# Fitting a helical minibinder to an anticodon-binding domain

A protein surface that mixes exposed hydrophobic side chains with charged ones poses a chemical problem: a binder has to cover the oily groups without stranding the charges away from water. The target here presents such a surface, built mostly from helices. It is an aminoacyl-tRNA synthetase class I anticodon-binding domain-containing protein from an Acidobacteriota bacterium, and the sequence may represent a single domain of it.

Target sequence: MFEKTVDLIRQRFFTLKDFSGQGRAYFSDDFDYDETAVKKNLHKEPRLREFLPALADRLEAVEPWTAEASEAALRAYAEEANVKAGLLINAARTMLTGQYVGPSMFEVFEVMGRDRSVNRLRSGVPWADTA

Starting minibinder, 92 residues: SEEELEKLFFKKQEKLNKEMEKAFDLFEDFLENGDPEEFEEFIEKALKKHKKLIKKLKKSGSEFKVILLLVKTYYQALKELEDLFEEIKASQ

Predicted structure:
Amino acid sequence: MFEKTVDLIRQRFFTLKDFSGQGRAYFSDDFDYDETAVKKNLHKEPRLREFLPALADRLEAVEPWTAEASEAALRAYAEEANVKAGLLINAARTMLTGQYVGPSMFEVFEVMGRDRSVNRLRSGVPWADTA
Amino acid sequence: SEEELEKLFFKKQEKLNKEMEKAFDLFEDFLENGDPEEFEEFIEKALKKHKKLIKKLKKSGSEFKVILLLVKTYYQALKELEDLFEEIKASQ
Repeated sequence: MFEKTVDLIRQRFFTLKDFSGQGRAYFSDDFDYDETAVKKNLHKEPRLREFLPALADRLEAVEPWTAEASEAALRAYAEEANVKAGLLINAARTMLTGQYVGPSMFEVFEVMGRDRSVNRLRSGVPWADTA
Repeated sequence: SEEELEKLFFKKQEKLNKEMEKAFDLFEDFLENGDPEEFEEFIEKALKKHKKLIKKLKKSGSEFKVILLLVKTYYQALKELEDLFEEIKASQ
């Protein structure tokens, strides 16, 4: 029992190291996309090409721009689109940070700001290699 | 500037990574030998320090919000490790 809990905490620490080593996305639009993240979180679900711009539209209207408000908007859109919120959360993480893992996505939205978040959700760069 | 904030971010993360590694080392020592004292002292000091820093960063300008997120994320990880430590102690 405790070993499984320790393993989960250790895995979260490895996630923190990735956040720390890959923090470029928080300070610049010039950042790299992890190939595994793109494949697993984006390319496995082609409908995300439609879902993510639609999510961006809902997020653009959010006031105030807070982690709580962005979470409510994302979850409402997930229900509207009849998809799991986790699909959108993981896709957004990769679109905004290029990464497979990271801190709470709704806190990421808050610190990156509305405009940067919305623009990245609409980016074609992670889709450029799909035919 | 964002460049200065990025440098501060990476400098802080290096310190936080070393701290987390130490916390796990001490936790593993506790699991091996059953002595809680070294981990308990370390984790109490670390959590108090970060709670204070979080309060200071919340009062700072919005330009520090990414560094605040970094510190909050590490604080949460340390807190979860402390919670597990207390659970193990109570089961013994």

All structures and outcomes here are computed, so each change in affinity reflects a model's assessment of the interface and has not been measured.

The binder meets the target with its helices 1 and 3. Each design adds mutations to the current lead, the best binder so far, which at first is the starting sequence.

## Helix 1 and its neighbors on helix 3

The first design combines Q13L and Y74M. Binder Q13 hydrogen-bonds to the backbone of target S20, while binder Y74 hydrogen-bonds to the same serine and rests on target L16. Predicted affinity is essentially unchanged. The leucine finds target F19, the methionine only grazes the surface, and salt bridges to target R24 and R116 disappear. New hydrophobic contacts may offset the lost polar ones.

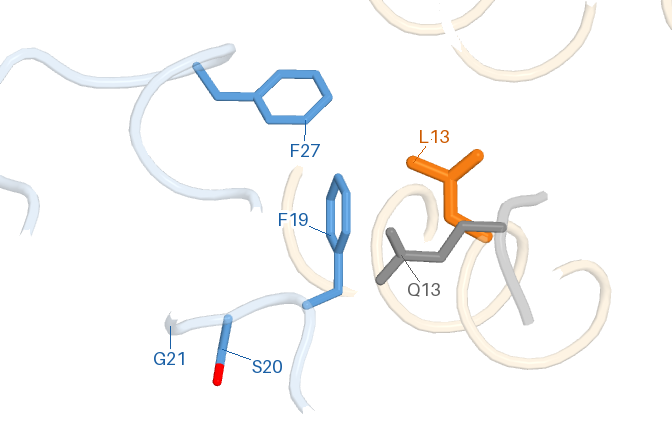
Q13L near target F19, S20, G21 and F27, with the old side chain gray, the new one orange and target residues blue. These views use one predicted model apiece and draw its polar contacts as dashes; a bond that most other predictions lack is treated as absent in the text.

E6W and K65V replace a glutamate that pairs with target R24 and touches target F27, and a lysine that lies against target V111. Predicted affinity decreases. The model cannot place this binder reliably, so there are no contacts to explain the loss or assign it to either mutation.

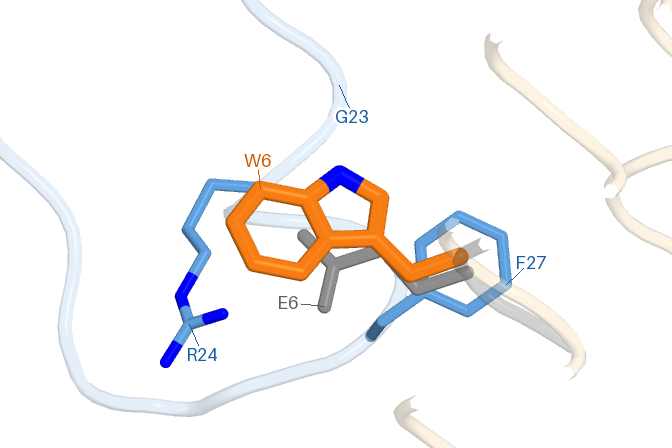
E6W beside target G23, R24 and F27.

Next come F9T and S91V. Binder F9 sits against target F19 and F27, and binder S91 touches target F2. Predicted affinity holds steady, although the binder shifts. The threonine keeps only target F27, and the valine stays on target F2. Binder F24 now reaches target L16 and K17, which may help make up for the missing ring.

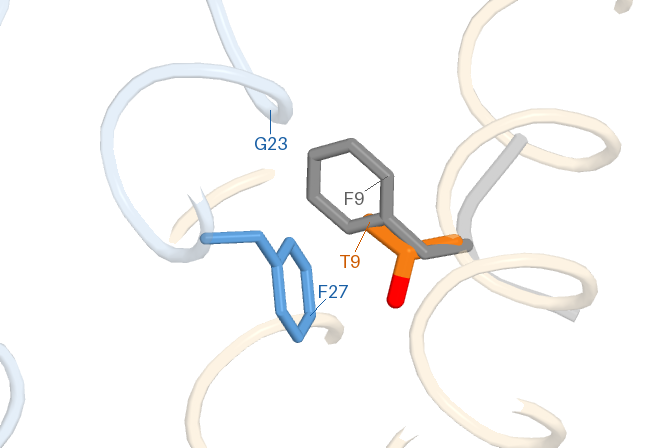
F9T near target G23 and F27, with the old binder superimposed on the new pose.

N17F changes an asparagine that only skims target F13, K17 and S20, while K65A shortens the lysine on target V111. There is no appreciable change in predicted affinity. The new ring lies across target L16, K17 and S20, and the alanine still reaches target V111. Binder L84 loses target F2, possibly cancelling any gain.

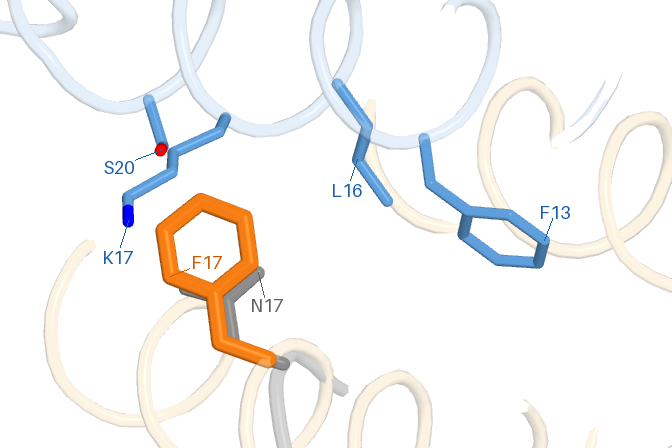
N17F among target F13, L16, K17 and S20.

E2Q neutralizes the partner of target R116, and K65V again replaces the lysine on target V111. Predicted affinity stays level. The glutamine loses the salt bridge and merely brushes target F27, while the valine keeps the lysine's contact. Since K65V is tolerated here, E6W becomes the likelier cause of the earlier decrease.

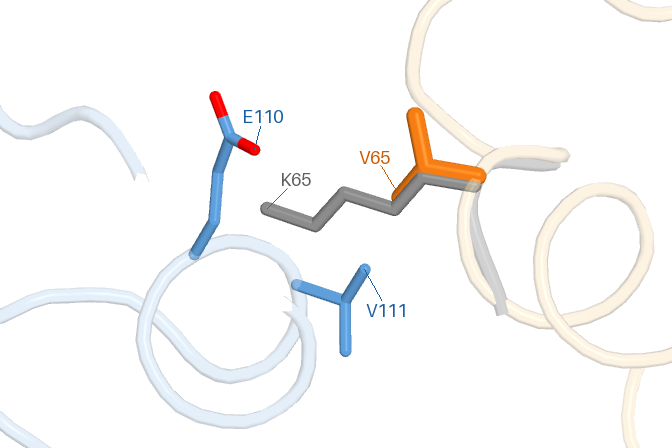
K65V next to target E110 and V111.

N17D and S91Y revisit the asparagine loosely facing target F13, K17 and S20, and the serine on target F2. The pair leaves predicted affinity where it was. The aspartate touches target F13 and K17, though without a salt bridge to the lysine, and the tyrosine stays on target F2. The larger ring finds no additional partner, which may be why it adds nothing evident.

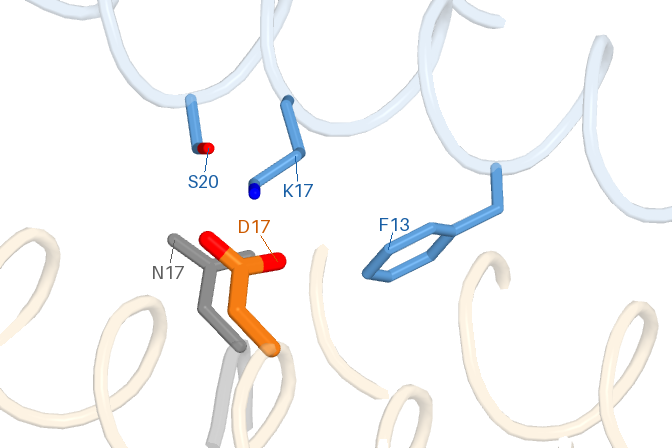
N17D facing target F13, K17 and S20.

E2Q returns with E28R, altering the glutamates that pair with target R116 and R10, respectively. Predicted affinity is about the same. Both salt bridges are gone, and binder R28 puts a positive charge near target R10. These pairs probably contribute little, as is common where water can screen the charges.

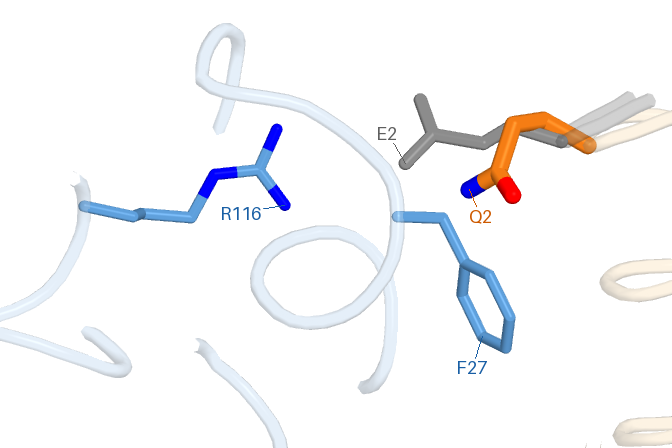
E2Q near target F27 and R116.

## The target's N-terminal helix and the interface rim

Q13K replaces the glutamine bonded to the backbone of target S20, and L84F enlarges a leucine nestled among target F2, T5, V6 and I9. No real change in predicted affinity follows. The lysine touches the serine without the hydrogen bond, and the phenylalanine keeps target T5, V6 and I9 but loses F2. The extra bulk seems to be accommodated without improving the fit.

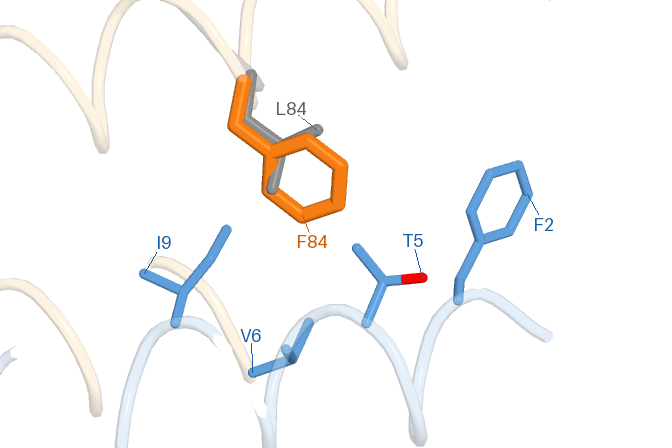
L84F against target F2, T5, V6 and I9.

E6Y and L84M change the glutamate on target R24 and F27, and that same leucine. Predicted affinity again holds. The tyrosine lies along target G23, R24 and F27, the methionine retains only target T5 and I9, and binder Y74 gains a hydrogen bond to the backbone of target L16. Packing may stand in for the salt bridge, so an aromatic ring at binder position 6 is not necessarily harmful.

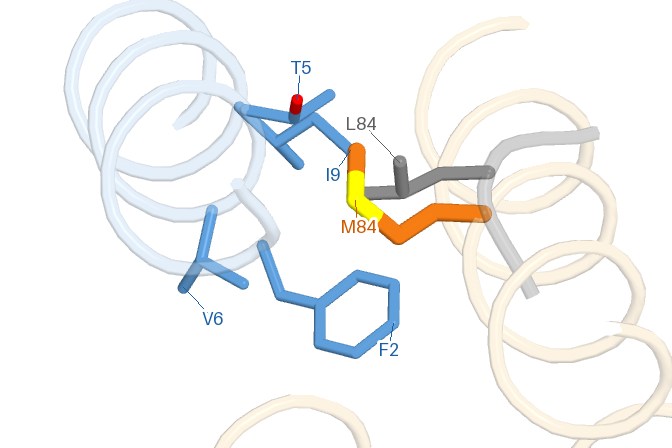
L84M with target F2, T5, V6 and I9.

In the design with M20I and K65S, the original side chains rest on target F13 and V111, respectively. Predicted affinity remains comparable to that of the current lead. Isoleucine preserves the contact with target F13, while serine hardly reaches target V111. With alanine, valine and serine each tolerated in some design, binder K65 appears dispensable.

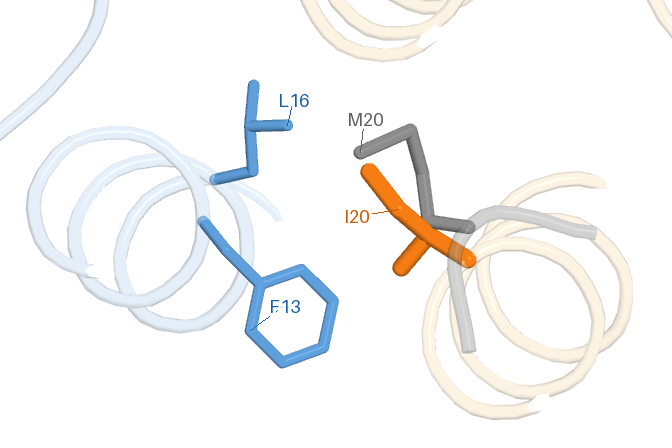
M20I beside target F13 and L16.

Y74W enlarges the ring that touches target L16 and hydrogen-bonds to target S20, and E87Y replaces a glutamate on target F2. The result is neutral for predicted affinity. Both new rings keep the old packing partners, but the hydrogen bond is lost. Elsewhere, binder N17 gains target K17 and binder L84 loses target F2, suggesting a roughly even exchange.

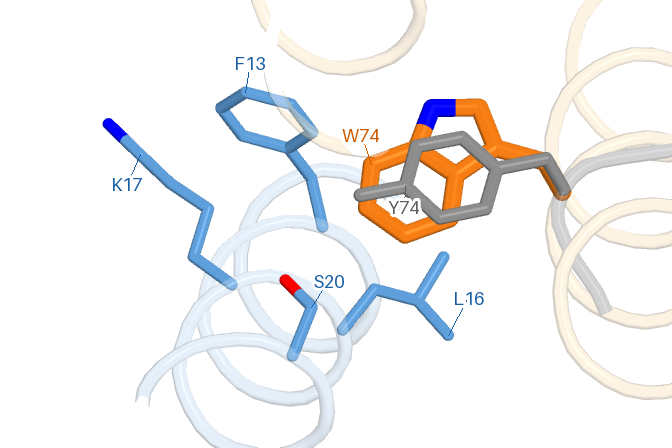
Y74W near target F13, L16, K17 and S20.

E2M and E6D alter the neighboring glutamates that pair with target R116 and R24. Here predicted affinity decreases, and no dependable bound arrangement emerges. Methionine removes a charge and aspartate shortens the reach of another, but earlier designs lose both salt bridges at no net cost, so the cause remains unclear.

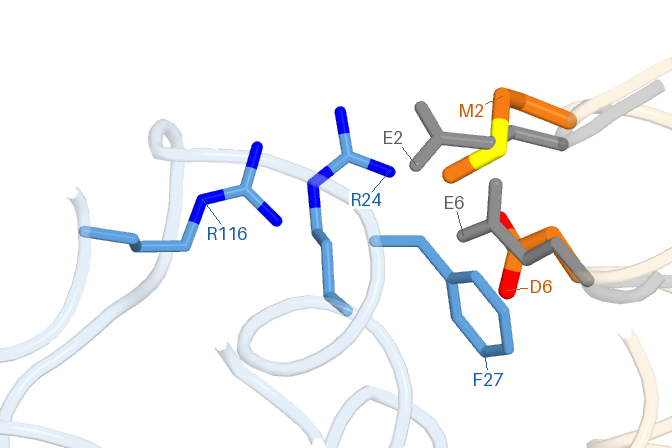
E6D and E2M near target R24, F27 and R116.

E28Q and E87Q turn acids into amides, the first paired with target R10 and the second resting on target F2. Predicted affinity is effectively unaltered. Neither glutamine keeps a consistent contact with the target, which suggests that both positions are peripheral. The starting sequence is still the current lead.

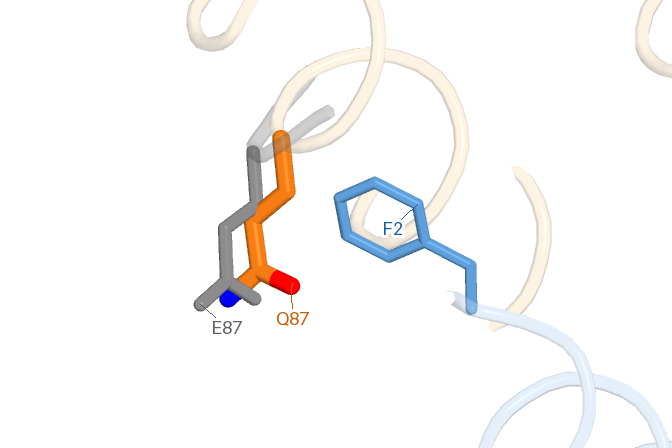
E87Q beside target F2.

## The hydrophobic surface around target L16, F19 and Y26

F9W enlarges the ring on target F19 and F27, and L69F replaces a leucine on target P103, E107 and V111. Predicted affinity increases greatly, and this design becomes the current lead.

The tryptophan spreads over target F19, S20, G23, Y26 and F27 and hydrogen-bonds to the backbone of S20. The phenylalanine keeps the leucine's partners and adds target F19, Y26 and V108, although binder K72 loses its salt bridge to target E107. Rings from both binder helices now converge on the same aromatic patch, and burying it more fully is the likely benefit. This design alone cannot divide the credit between them.

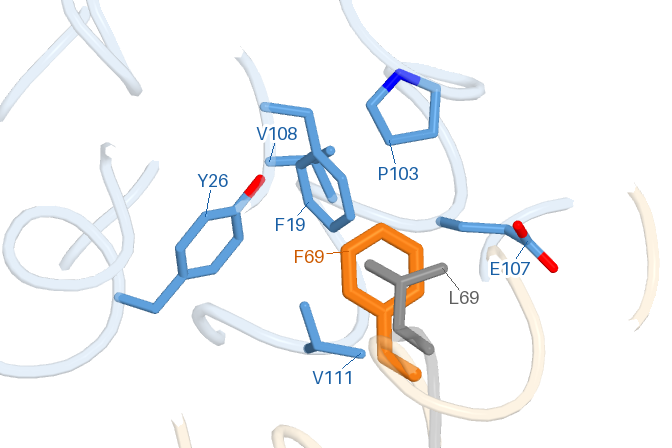
L69F among target F19, Y26, P103, E107, V108 and V111.

On this new background come Y74E and A77R. Binder Y74 touches target L16 and hydrogen-bonds to target S20, while binder A77 scarcely reaches that leucine. Predicted affinity decreases, and neither mutation is kept. The glutamate has no stable partner, the arginine leans on target L16, and the binder shifts, pulling its W9 away from target F19 and S20. Placing charges against a hydrophobic patch may be what disturbs the neighboring fit.

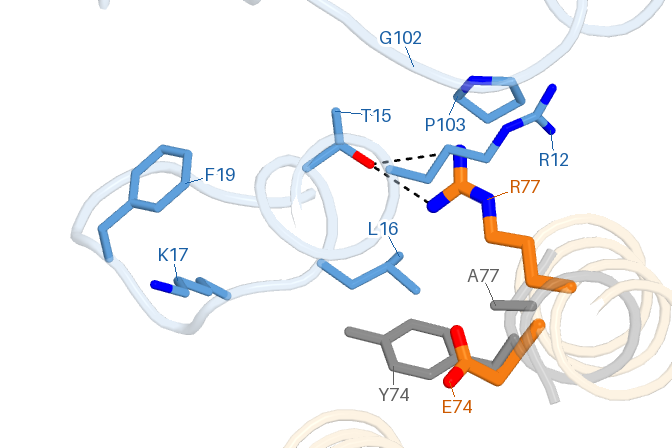
Y74E and A77R with target residues including R12, L16, K17 and F19.

A77L changes the same alanine near target L16, and I88E replaces an isoleucine on target F2. Predicted affinity increases, so both mutations join the current lead. The leucine fits among target I9, R12, F13 and L16, the glutamate still touches target F2, and binder N17 settles against target F13 and K17. Filling the space left by alanine with a nonpolar side chain is the most plausible explanation, though a contribution from I88E cannot be excluded.

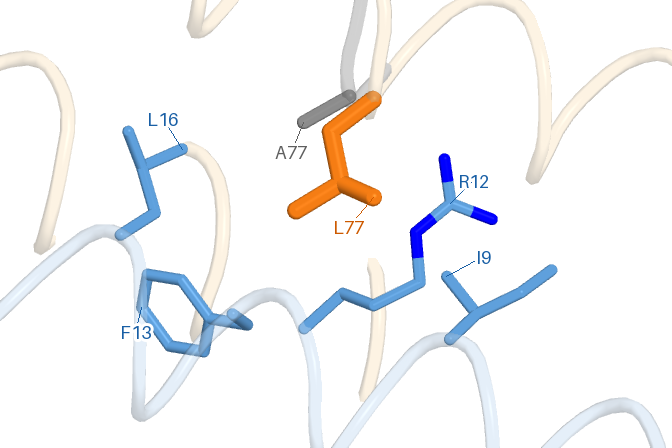
A77L among target I9, R12, F13 and L16.

T73N and Y74F alter adjacent residues: the threonine lies on target L16 and F19, and the tyrosine touches target L16 and hydrogen-bonds to target S20. A decrease in predicted affinity leaves the current lead in place. Both new side chains contact only target L16, and binder F69 loses target V108. Because earlier designs give up the tyrosine's hydrogen bond without a net penalty, poorer packing around the more polar asparagine may be part of the cause.

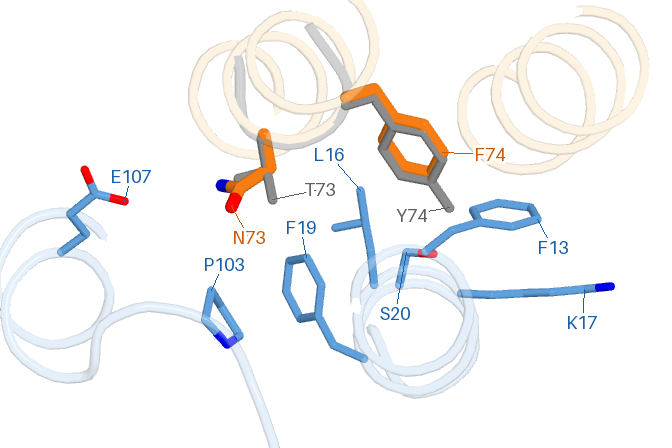
Y74F and T73N with target residues including F13, L16, F19 and S20.

F69L restores the original leucine in place of the ring spanning target F19, Y26, P103, E107, V108 and V111. Alongside it, L84A trims the side chain on target F2, T5, V6 and I9. Predicted affinity stays about level, and the current lead is retained. Binder L69 gives up target F19, Y26 and V108, and the alanine hardly makes contact. New salt bridges from binder E21, K65 and K72 to target R10, E110 and E107, respectively, may compensate, or the ring at position 69 may matter less than its contacts suggest.

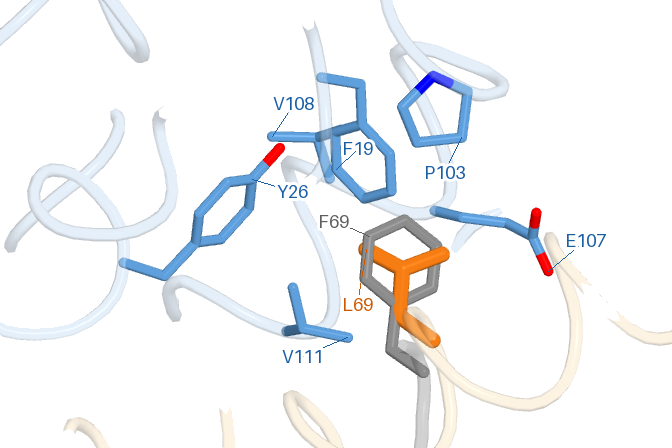
F69L near target F19, Y26, P103, E107, V108 and V111.

W9F reverts the tryptophan that covers target F19, S20, G23, Y26 and F27, and N17V replaces the asparagine on target F13 and K17. Predicted affinity decreases sharply, so the design is set aside. The valine keeps the asparagine's partners, but the phenylalanine loses target F19 and Y26 and the backbone hydrogen bond to target S20. Binder F69 also slips off target Y26 and V108. Although N17V is not tested separately, this pattern suggests that the tryptophan both anchors helix 1 and supports the packing of helix 3.

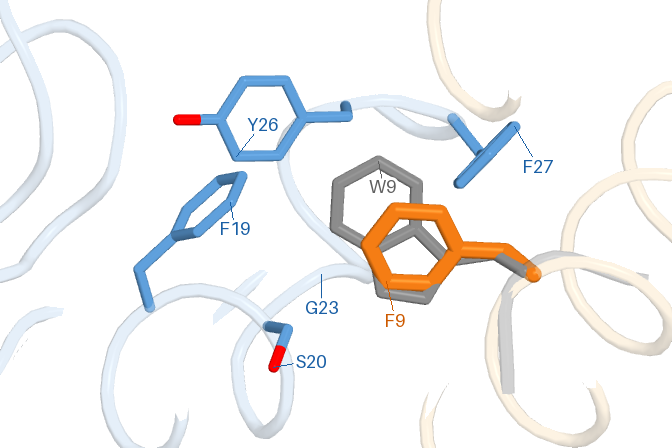
W9F against target F19, S20, G23, Y26 and F27.

## The interface as a whole

The best design carries F9W, L69F, A77L and I88E. Its predicted affinity is far higher than that of the starting binder, and its interface is modelled with confidence.

Final sequence: SEEELEKLWFKKQEKLNKEMEKAFDLFEDFLENGDPEEFEEFIEKALKKHKKLIKKLKKSGSEFKVILFLVKTYYQLLKELEDLFEEEKASQ

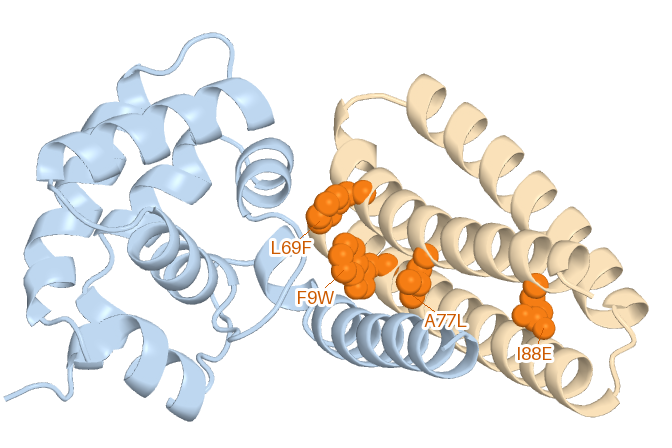
The final complex, with the target pale blue, the binder pale orange and side chains that differ from the start as orange spheres.

Above all, the predictions favor tryptophan at binder position 9, where its broad ring covers the patch around target F19, Y26 and F27 and its ring NH can donate a hydrogen bond to the backbone. A hydrophobic residue at binder position 69 complements it, though the case for phenylalanine over leucine is less firm. They also favor leucine at binder position 77, filling the space by target I9, F13 and L16, with binder T73 and Y74 retained between the two patches.

The rim appears more permissive. Binder positions 28, 65, 84, 87 and 91 accept varied side chains, position 88 accepts glutamate, and individual salt bridges seem to add little. The predictions argue against shrinking binder W9, charging positions 74 and 77 together, or combining T73N with Y74F. They also suggest care at binder position 6, where tyrosine is tolerated but the designs containing tryptophan or aspartate lose a well-defined binding mode.